# Mutational analysis of a minibinder against a CRISPR-associated protein

A tyrosine on a helix of the target marks the site studied here, alongside hydrophobic helical residues and strands bearing several arginines. The target is a CRISPR-associated protein from the Bacteroidota/Chlorobiota group, and the binder is a helical miniprotein of 71 residues.

Target sequence: MLINLSNHPSSTWSEHQLHAARCSFGEVIDIPFPEIEPEWDANQVEELAKIYLDKILAIAPENQAEPVVHLMGEYIFCFKLATMLKTNDIKVLVSTSRRQSVINNDGTKTIKFSFTRFREY

Starting binder: GLEDIRERLIDVLEDNGDDSDAFDEAFEEELSDAGVDDLMEAFEWAAENSDGEFDDDYPQAVFVSFLLKLS

Predicted structure:
């Protein structure tokens, strides 16, 4: 099971990324990435991270599979939550990508982002 | 100092922001010897001064990995 906690819901993922996720981890579950207010201090961000840790832990026991968390977004929140997940022996991943320019037959350019792989923090 | 690290970060983002593997290499070469506090301030400055040009989550994930490695 892969828990996707990022600004990109799995419904927006390419077929390549979805296939890679399902083959490696099985079911993909989305948790929307929270809005981090610019006024918040480190304690407020940490408290929000604890709320999201509890959400993830509640999902994990119910599925009986070892969850893996795909985590990308605001770095203070991600650092605090990744630390908590690692302390709970939960694997945390990022996805890598590449932006490519493709020259069409008419001479115009198309910009394409492509998923490359998942990798651990 | 901090001004130099800000310039390096912007240069790395502008030159390598389109390719995760390129960014990893550039971060290691240009930024990995900087102090953590200076890098944190540089990332916060870039986020405030990018006008959305640096809204890619991957550079932040690299910095998170760097912080986790130190802790």
């Amino acid at each position: 099971m892969l828990i996707n906690l990022s600004n990109h819901p799995s419904s927006t993922w390419s077929e390549h990324q979805l296939h890679a996720a399902r083959c490696s981890f099985g079911e993909v579950i989305d948790i929307p990435f929270p809005e981090i207010e610019p006024e918040w201090d480190a304690n407020q961000v940490e408290e929000l991270a604890k709320i999201y840790l509890d959400k993830i832990l509640a999902i994990a026991p119910e599925n009986q599979a070892e969850p893996v968390v795909h985590l990308m977004g605001e770095y203070i929140f991600c650092f605090k939550l990744a630390t908590m997940l690692k302390t709970n022996d939960i694997k945390v991943l990022v996805s890598t990508s590449r932006r490519q320019s493709v020259i069409n037959n008419d001479g115009t350019k198309t910009i394409k982002f492509s998923f490359t792989r998942f990798r651990e923090y | 100092g901090l001004e130099d690290i800000r310039e390096r970060l912007i240069d790395v983002l502008e030159d390598n922001g389109d390719d995760s593997d390129a960014f990893d290499e550039a971060f290691e070469e240009e930024l990995s010897d900087a102090g953590v506090d200076d890098l944190m301030e540089a990332f916060e400055w870039a986020a405030e001064n990018s006008d959305g040009e640096f809204d890619d989550d991957y550079p932040q994930a690299v910095f998170v990995s760097f912080l986790l490695k130190l802790s």

All structures and binding effects described here are computed predictions, not measurements.

In the starting model, binder helix 4 lies against target M72, Y75, F79 and Y121, and helix 3 also reaches Y75. Binder D18, D21 and D24 form salt bridges with target R99, R117 and R119, respectively. Each round mutates the current lead, initially the starting binder, and is judged against it.

## Round 1: Y58N

Binder Y58, in helix 4, rests against target M72 and T96 and hydrogen-bonds to R119. With Y58N, predicted binding goes down sharply, and the mutation is dropped. The variant has no reliable placement on the target. Asparagine can still form hydrogen bonds, but it probably lacks the reach and broad surface of the aromatic ring.

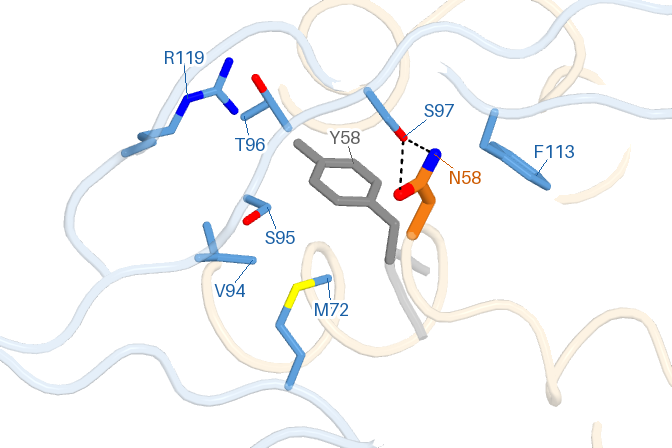
Binder Y58N, with the old side chain in gray, the new one in orange, and target residues including M72, T96 and R119 in blue. These views use one predicted model apiece and draw its polar contacts as dashes; the text goes by what most predictions agree on, which may be fewer bonds.

## Round 2: F66L

Binder F66, also in helix 4, makes no lasting contact with the target. F66L seems to hurt predicted binding badly and is discarded. No dependable bound arrangement emerges. Interface contacts do not explain the loss, although the ring may support the binder's own fold.

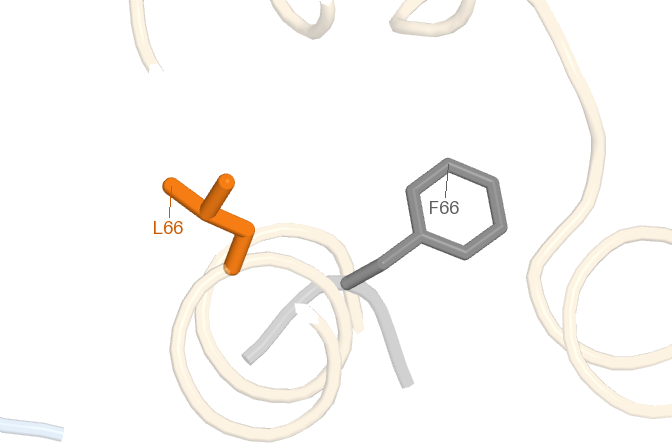
Binder F66L, with no target residue near enough to show.

## Round 3: G17Q

Binder G17 sits in the loop before helix 2 and does not consistently touch the target. G17Q seems to diminish modelled affinity greatly, so the current lead stands. The binder's position becomes uncertain. Replacing glycine restricts the backbone and could alter the loop in this design, but no direct contact accounts for the result.

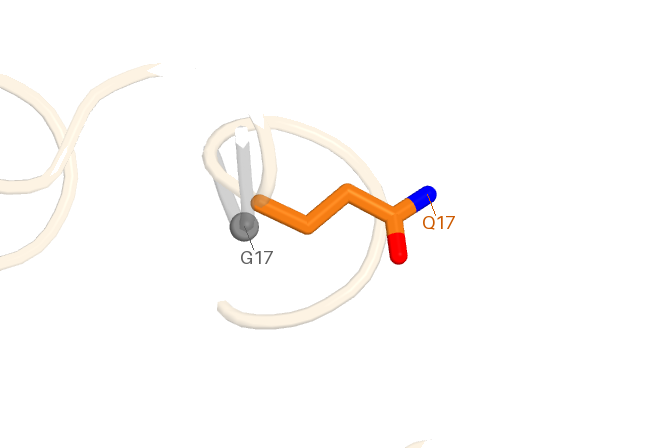
Binder G17Q, with the variant laid onto the earlier design's pose and no target residue close enough to draw.

## Round 4: M40A

Binder M40, in helix 3, only grazes target Y75. Computed binding falls steeply with M40A, and methionine is retained. The complex can no longer be modelled with confidence. So light a contact hardly explains the effect; the long nonpolar side chain may also help hold the binder's helices together.

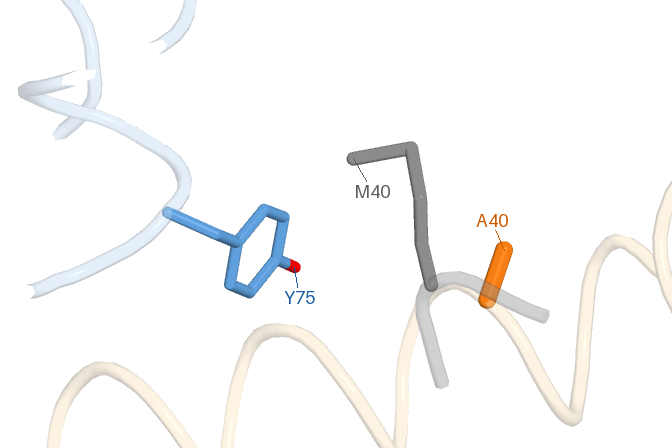
Binder M40A beside target Y75, with the variant laid onto the earlier design's pose.

## Round 5: D57M

Binder D57, in helix 4, lies against target M72. D57M is predicted to hurt binding severely and is not kept. The variant finds no well-defined position on the target. Although methionine might seem a natural partner for M72, a short polar side chain may better suit a spot that also borders target N7 and H8.

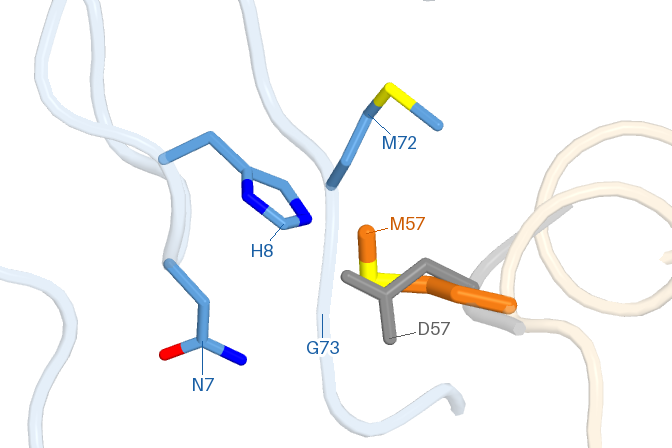
Binder D57M with target N7, H8, M72 and G73.

## Round 6: E44V

Binder E44, in helix 3, leans on target Y75 and forms a hydrogen bond with it. E44V seems to diminish predicted affinity by a wide margin, leaving the current lead unchanged. The binding mode is unresolved. Valine's side chain cannot hydrogen-bond and its branching is less favorable in a helix, either of which could contribute.

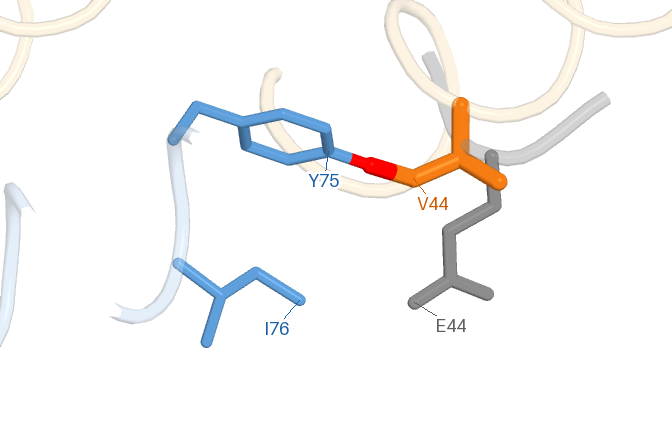
Binder E44V with target Y75 and I76.

## Round 7: Q60R

Binder Q60, in helix 4, contacts target Y75 and hydrogen-bonds to its backbone. With Q60R, modelled binding goes down, and glutamine stays. Arginine still lies against Y75, and binder Y58 gains contact with target V94, but the hydrogen bond to the backbone is gone. Glutamine's length and neutral amide probably fit that bond better than a longer, charged side chain.

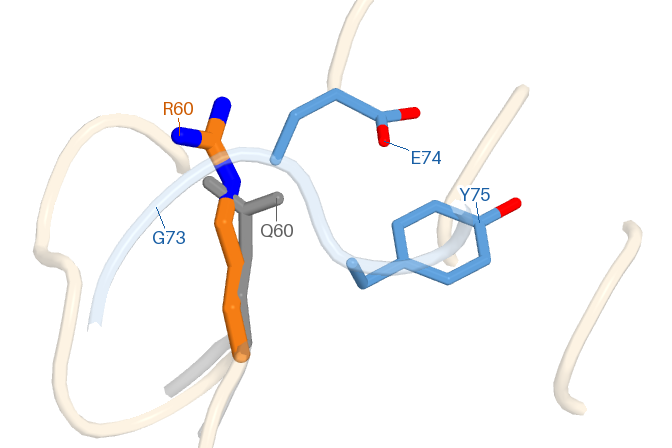
Binder Q60R with target G73, E74 and Y75.

## Round 8: D24L

Binder D24, in helix 2, forms a salt bridge with target R119. D24L seems to help predicted binding greatly, and the variant becomes the current lead.

Leucine only brushes R119, and the new contacts arise elsewhere. In helix 3, binder V36 meets target F79, and binder M40 meets target I76 and F79. Meanwhile, binder D18 loses its salt bridge to target R99, binder E44 its hydrogen bond to target Y75, and binder Y58 its contact with target M72. Leucine favors helices more than aspartate does, so it may steady helix 2 and let the binder settle onto the target's hydrophobic patch.

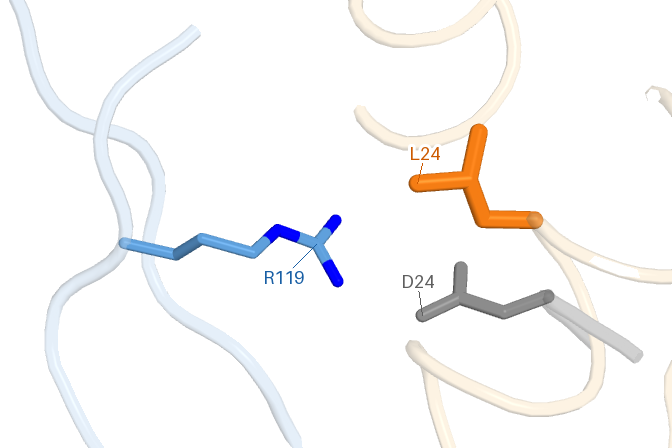
Binder D24L beside target R119.

## Round 9: F63N and L67I

In helix 4, binder F63 rests on target Y75 and binder L67 on target F79. Together, F63N and L67I seem to diminish computed affinity drastically, and neither is kept. No trustworthy model of the complex results. Losing an aromatic ring and moving a side-chain branch could each disturb hydrophobic packing, but their effects cannot be separated here.

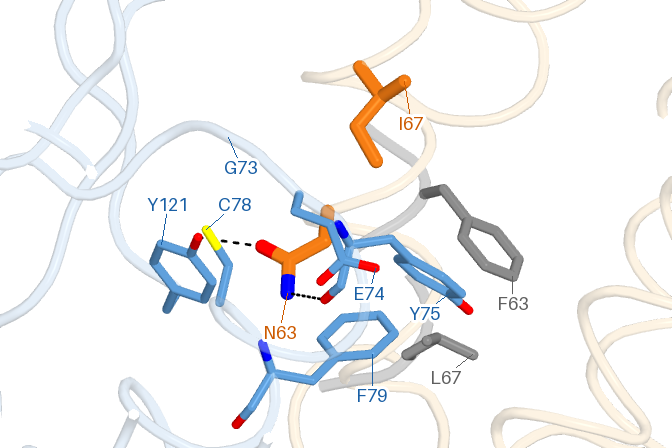
Binder F63N and L67I with target residues including Y75, C78, F79 and Y121.

## Round 10: L67F

Binder L67, the helix 4 neighbor of target F79, is now mutated alone. Predicted binding drops sharply with L67F, so leucine remains. The binder again lacks a reliable placement. Phenylalanine is also hydrophobic, which suggests that size and shape matter here and that a rigid ring crowds the interface.

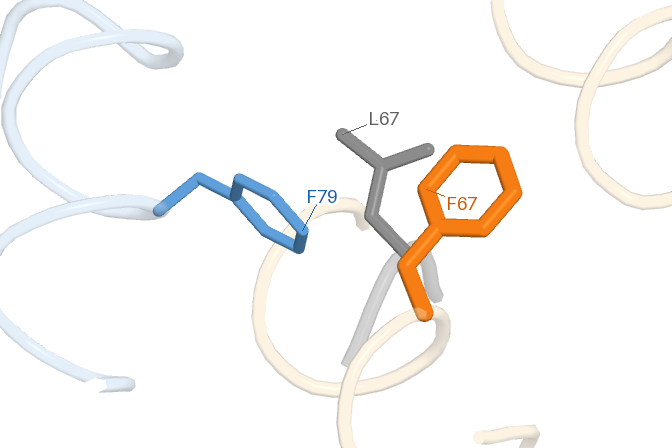
Binder L67F beside target F79.

## Round 11: P59V

Binder P59, early in helix 4, has no persistent target contact. P59V seems to hurt modelled binding severely and is rejected.

Valine does not engage the target either, yet the interface shifts. Binder E44, E53 and D55 gain interactions with target Y75, R99 and F113, respectively. Binder V36 and M40 leave target F79, and binder Y58 leaves target S97. Proline may set a local backbone shape that keeps the helices aligned with the hydrophobic patch.

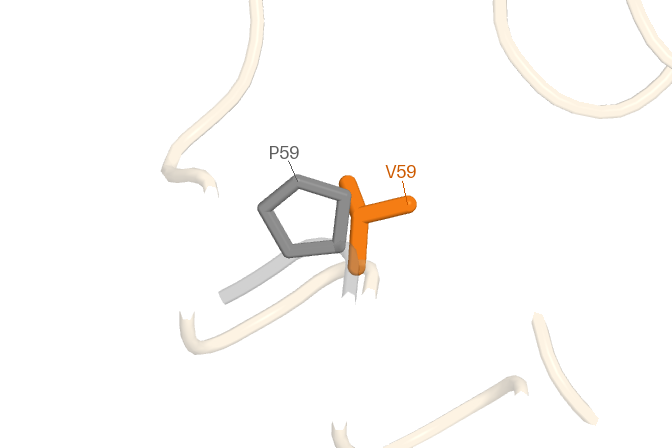
Binder P59V, with no target residue within drawing distance.

## Round 12: F43H

Binder F43, in helix 3, sits against target Y75. F43H seems to diminish expected affinity, and phenylalanine is retained. Histidine keeps the contact, while hydrogen bonds appear from binder S20 to target S97 and from the binder M40 backbone to target Y75. Binder D56 also reaches target F113. These gains do not explain the decline; the smaller, more polar ring may simply cover the tyrosine less well.

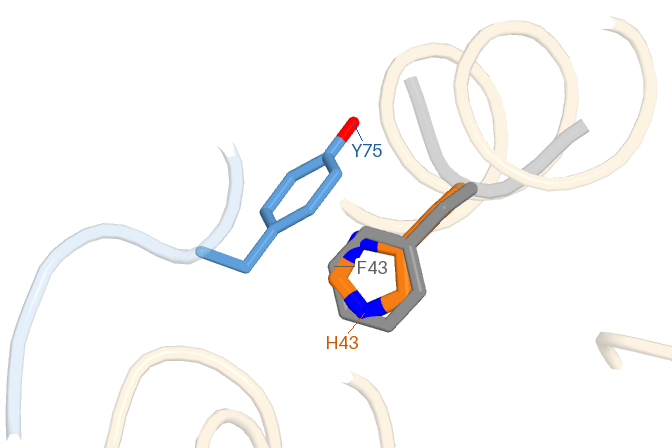
Binder F43H beside target Y75.

## Round 13: E44N

In the current lead, binder E44 makes only marginal contact with target Y75. With E44N, predicted binding goes up, and the mutation joins D24L in the current lead.

Asparagine hydrogen-bonds to target Y75, as does the backbone of binder M40. Binder L67 also gains contact with that tyrosine, while binder S65 parts from target Y121. A short neutral amide probably suits the spacing better than glutamate, while offering the hydrogen bond that valine could not in round 6.

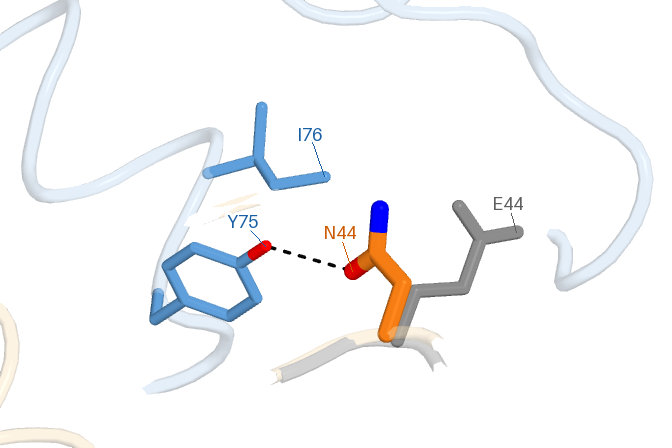
Binder E44N with target Y75 and I76.

## Round 14: E29R and V62E

Neither binder E29 in helix 2 nor binder V62 in helix 4 regularly touches the target. The pair E29R and V62E seems to hurt computed binding and is set aside. Binder R29 stays clear of the target. Binder E62 forms a salt bridge with target R119 and binder L68 gains contact with target T83, but binder S65 loses its hydrogen bond to R119. That exchange of partners may be unfavorable, although neither mutation can be blamed individually.

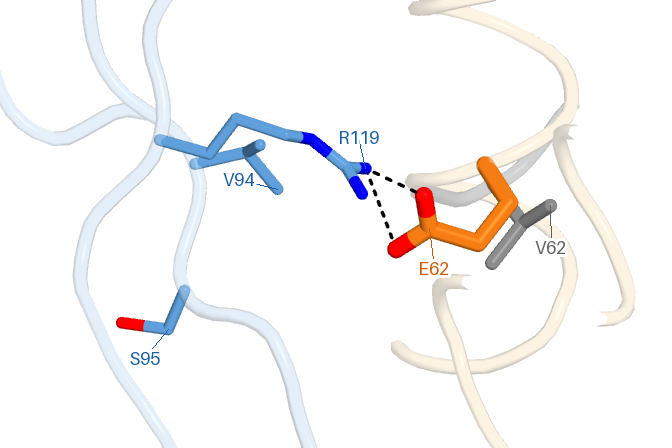
Binder V62E with target V94, S95 and R119.

## Round 15: Y58N

Binder Y58 now lies against target S97 and F113, a different setting from round 1. Y58N seems to diminish predicted affinity greatly, and tyrosine stays.

Asparagine hydrogen-bonds to target S97, binder D18 regains its salt bridge with target R99, and binder A61 meets target M72. However, binder D19 loses contact with target R98, and binder S65 its hydrogen bond to target R119. The decline in both backgrounds suggests that a small polar group cannot replace the ring's packing surface.

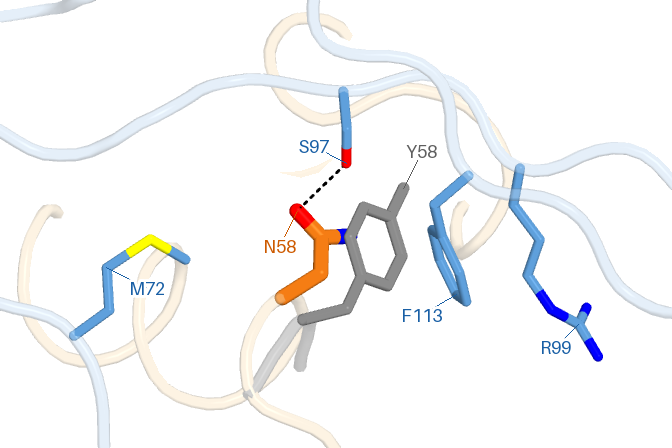
Binder Y58N with target M72, S97, R99 and F113.

## Round 16: G17Q and A47Q

Binder G17, in the loop, now skims target R99, while binder A47 in helix 3 has no stable target contact. With G17Q and A47Q together, modelled binding goes up, and both enter the current lead.

Binder Q17 and Q47 only lightly touch target R99 and Y75, respectively. Binder D19 trades simple contact with target R98 for a salt bridge, binder D57 moves its hydrogen bond from target H8 to N7, and binder A61 meets target M72. The benefit may come from these indirect adjustments. G17Q alone was unfavorable in round 3, but in a different background, so neither mutation can be given the credit.

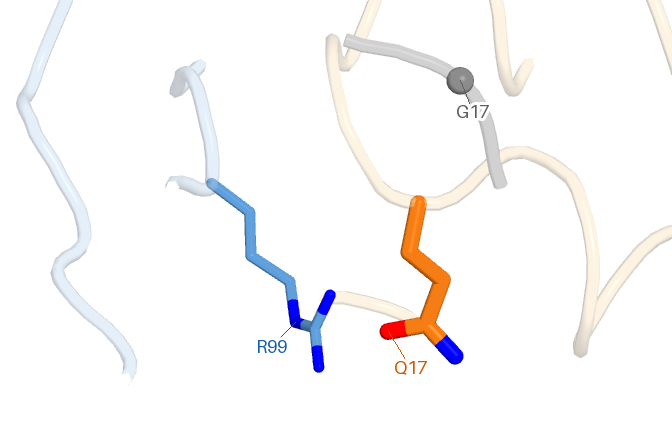
Binder G17Q beside target R99, with the old binder laid onto the new pose.

## Round 17: L24A

Binder L24, in helix 2, has just a glancing contact with target R119. L24A seems to hurt predicted binding badly, and leucine is kept.

Alanine makes no sustained target contact, and binder M40 separates from target I76. Binder D18 gains a salt bridge to target R99, binder N44 packing against target Y75, and binder D57 a hydrogen bond to target H8. Because alanine is also uncharged and favors helices, those properties alone are unlikely to explain leucine's advantage. Its nonpolar bulk probably helps position the binder's helices.

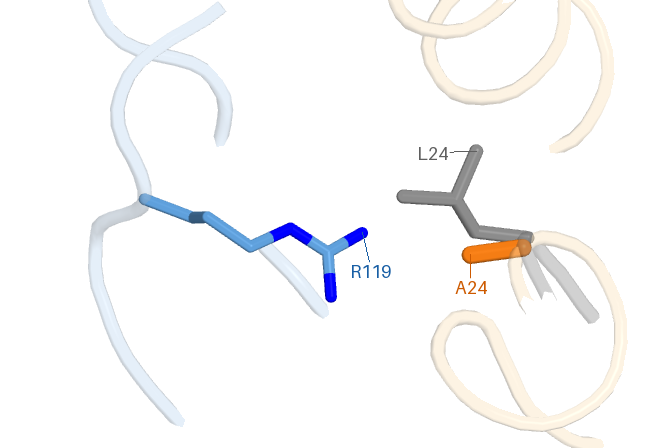
Binder L24A beside target R119.

## The resulting design: G17Q, D24L, E44N and A47Q

The best design is the lead from round 16. It is predicted to bind far better than the starting binder, and its interface is modelled with confidence.

Final binder: GLEDIRERLIDVLEDNQDDSDAFLEAFEEELSDAGVDDLMEAFNWAQENSDGEFDDDYPQAVFVSFLLKLS

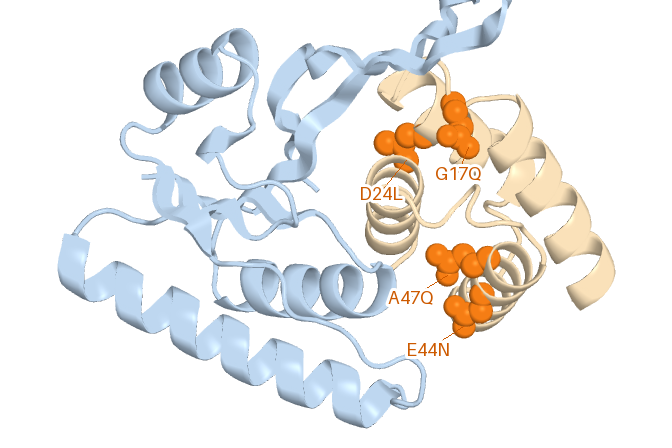
The final complex, with the target in pale blue, the binder in pale orange, and side chains that differ from the start as orange spheres.

## What the target wants from a binder

The predictions favor surrounding target Y75 with both nonpolar surface and well-placed hydrogen bonds. Binder M40, F43, F63, V64 and L67 supply the surface, while neutral amides at binder positions 44 and 60 bond to the tyrosine and its backbone. Nearby, target F79 is covered by the nonaromatic hydrophobic side chains of binder V36, M40, V64, L67 and L68.

Toward the strands, the models favor an aromatic ring at binder position 58, against target S97 and F113, and a short polar residue at binder position 57, beside target N7 and M72. Binder D18 and S20 pair backbone to backbone with target R99 and S97. Binder D19 forms a salt bridge with target R98, and binder D21 with target R117 and R119, although no mutation tests this stretch. Away from the main contacts, the preferred binder residues are leucine at 24, proline at 59 and phenylalanine at 66, probably for structural reasons. The glutamines at 17 and 47 are supported only as a pair.

The predictions disfavor shrinking binder L24, M40 or Y58, enlarging L67, placing histidine at 43 or arginine at 60, and making positions 44 or 57 nonpolar. Extra salt bridges are an unreliable guide, since several variants gain one while their predicted binding falls. The favored design keeps its hydrophobic cover over target Y75, I76 and F79.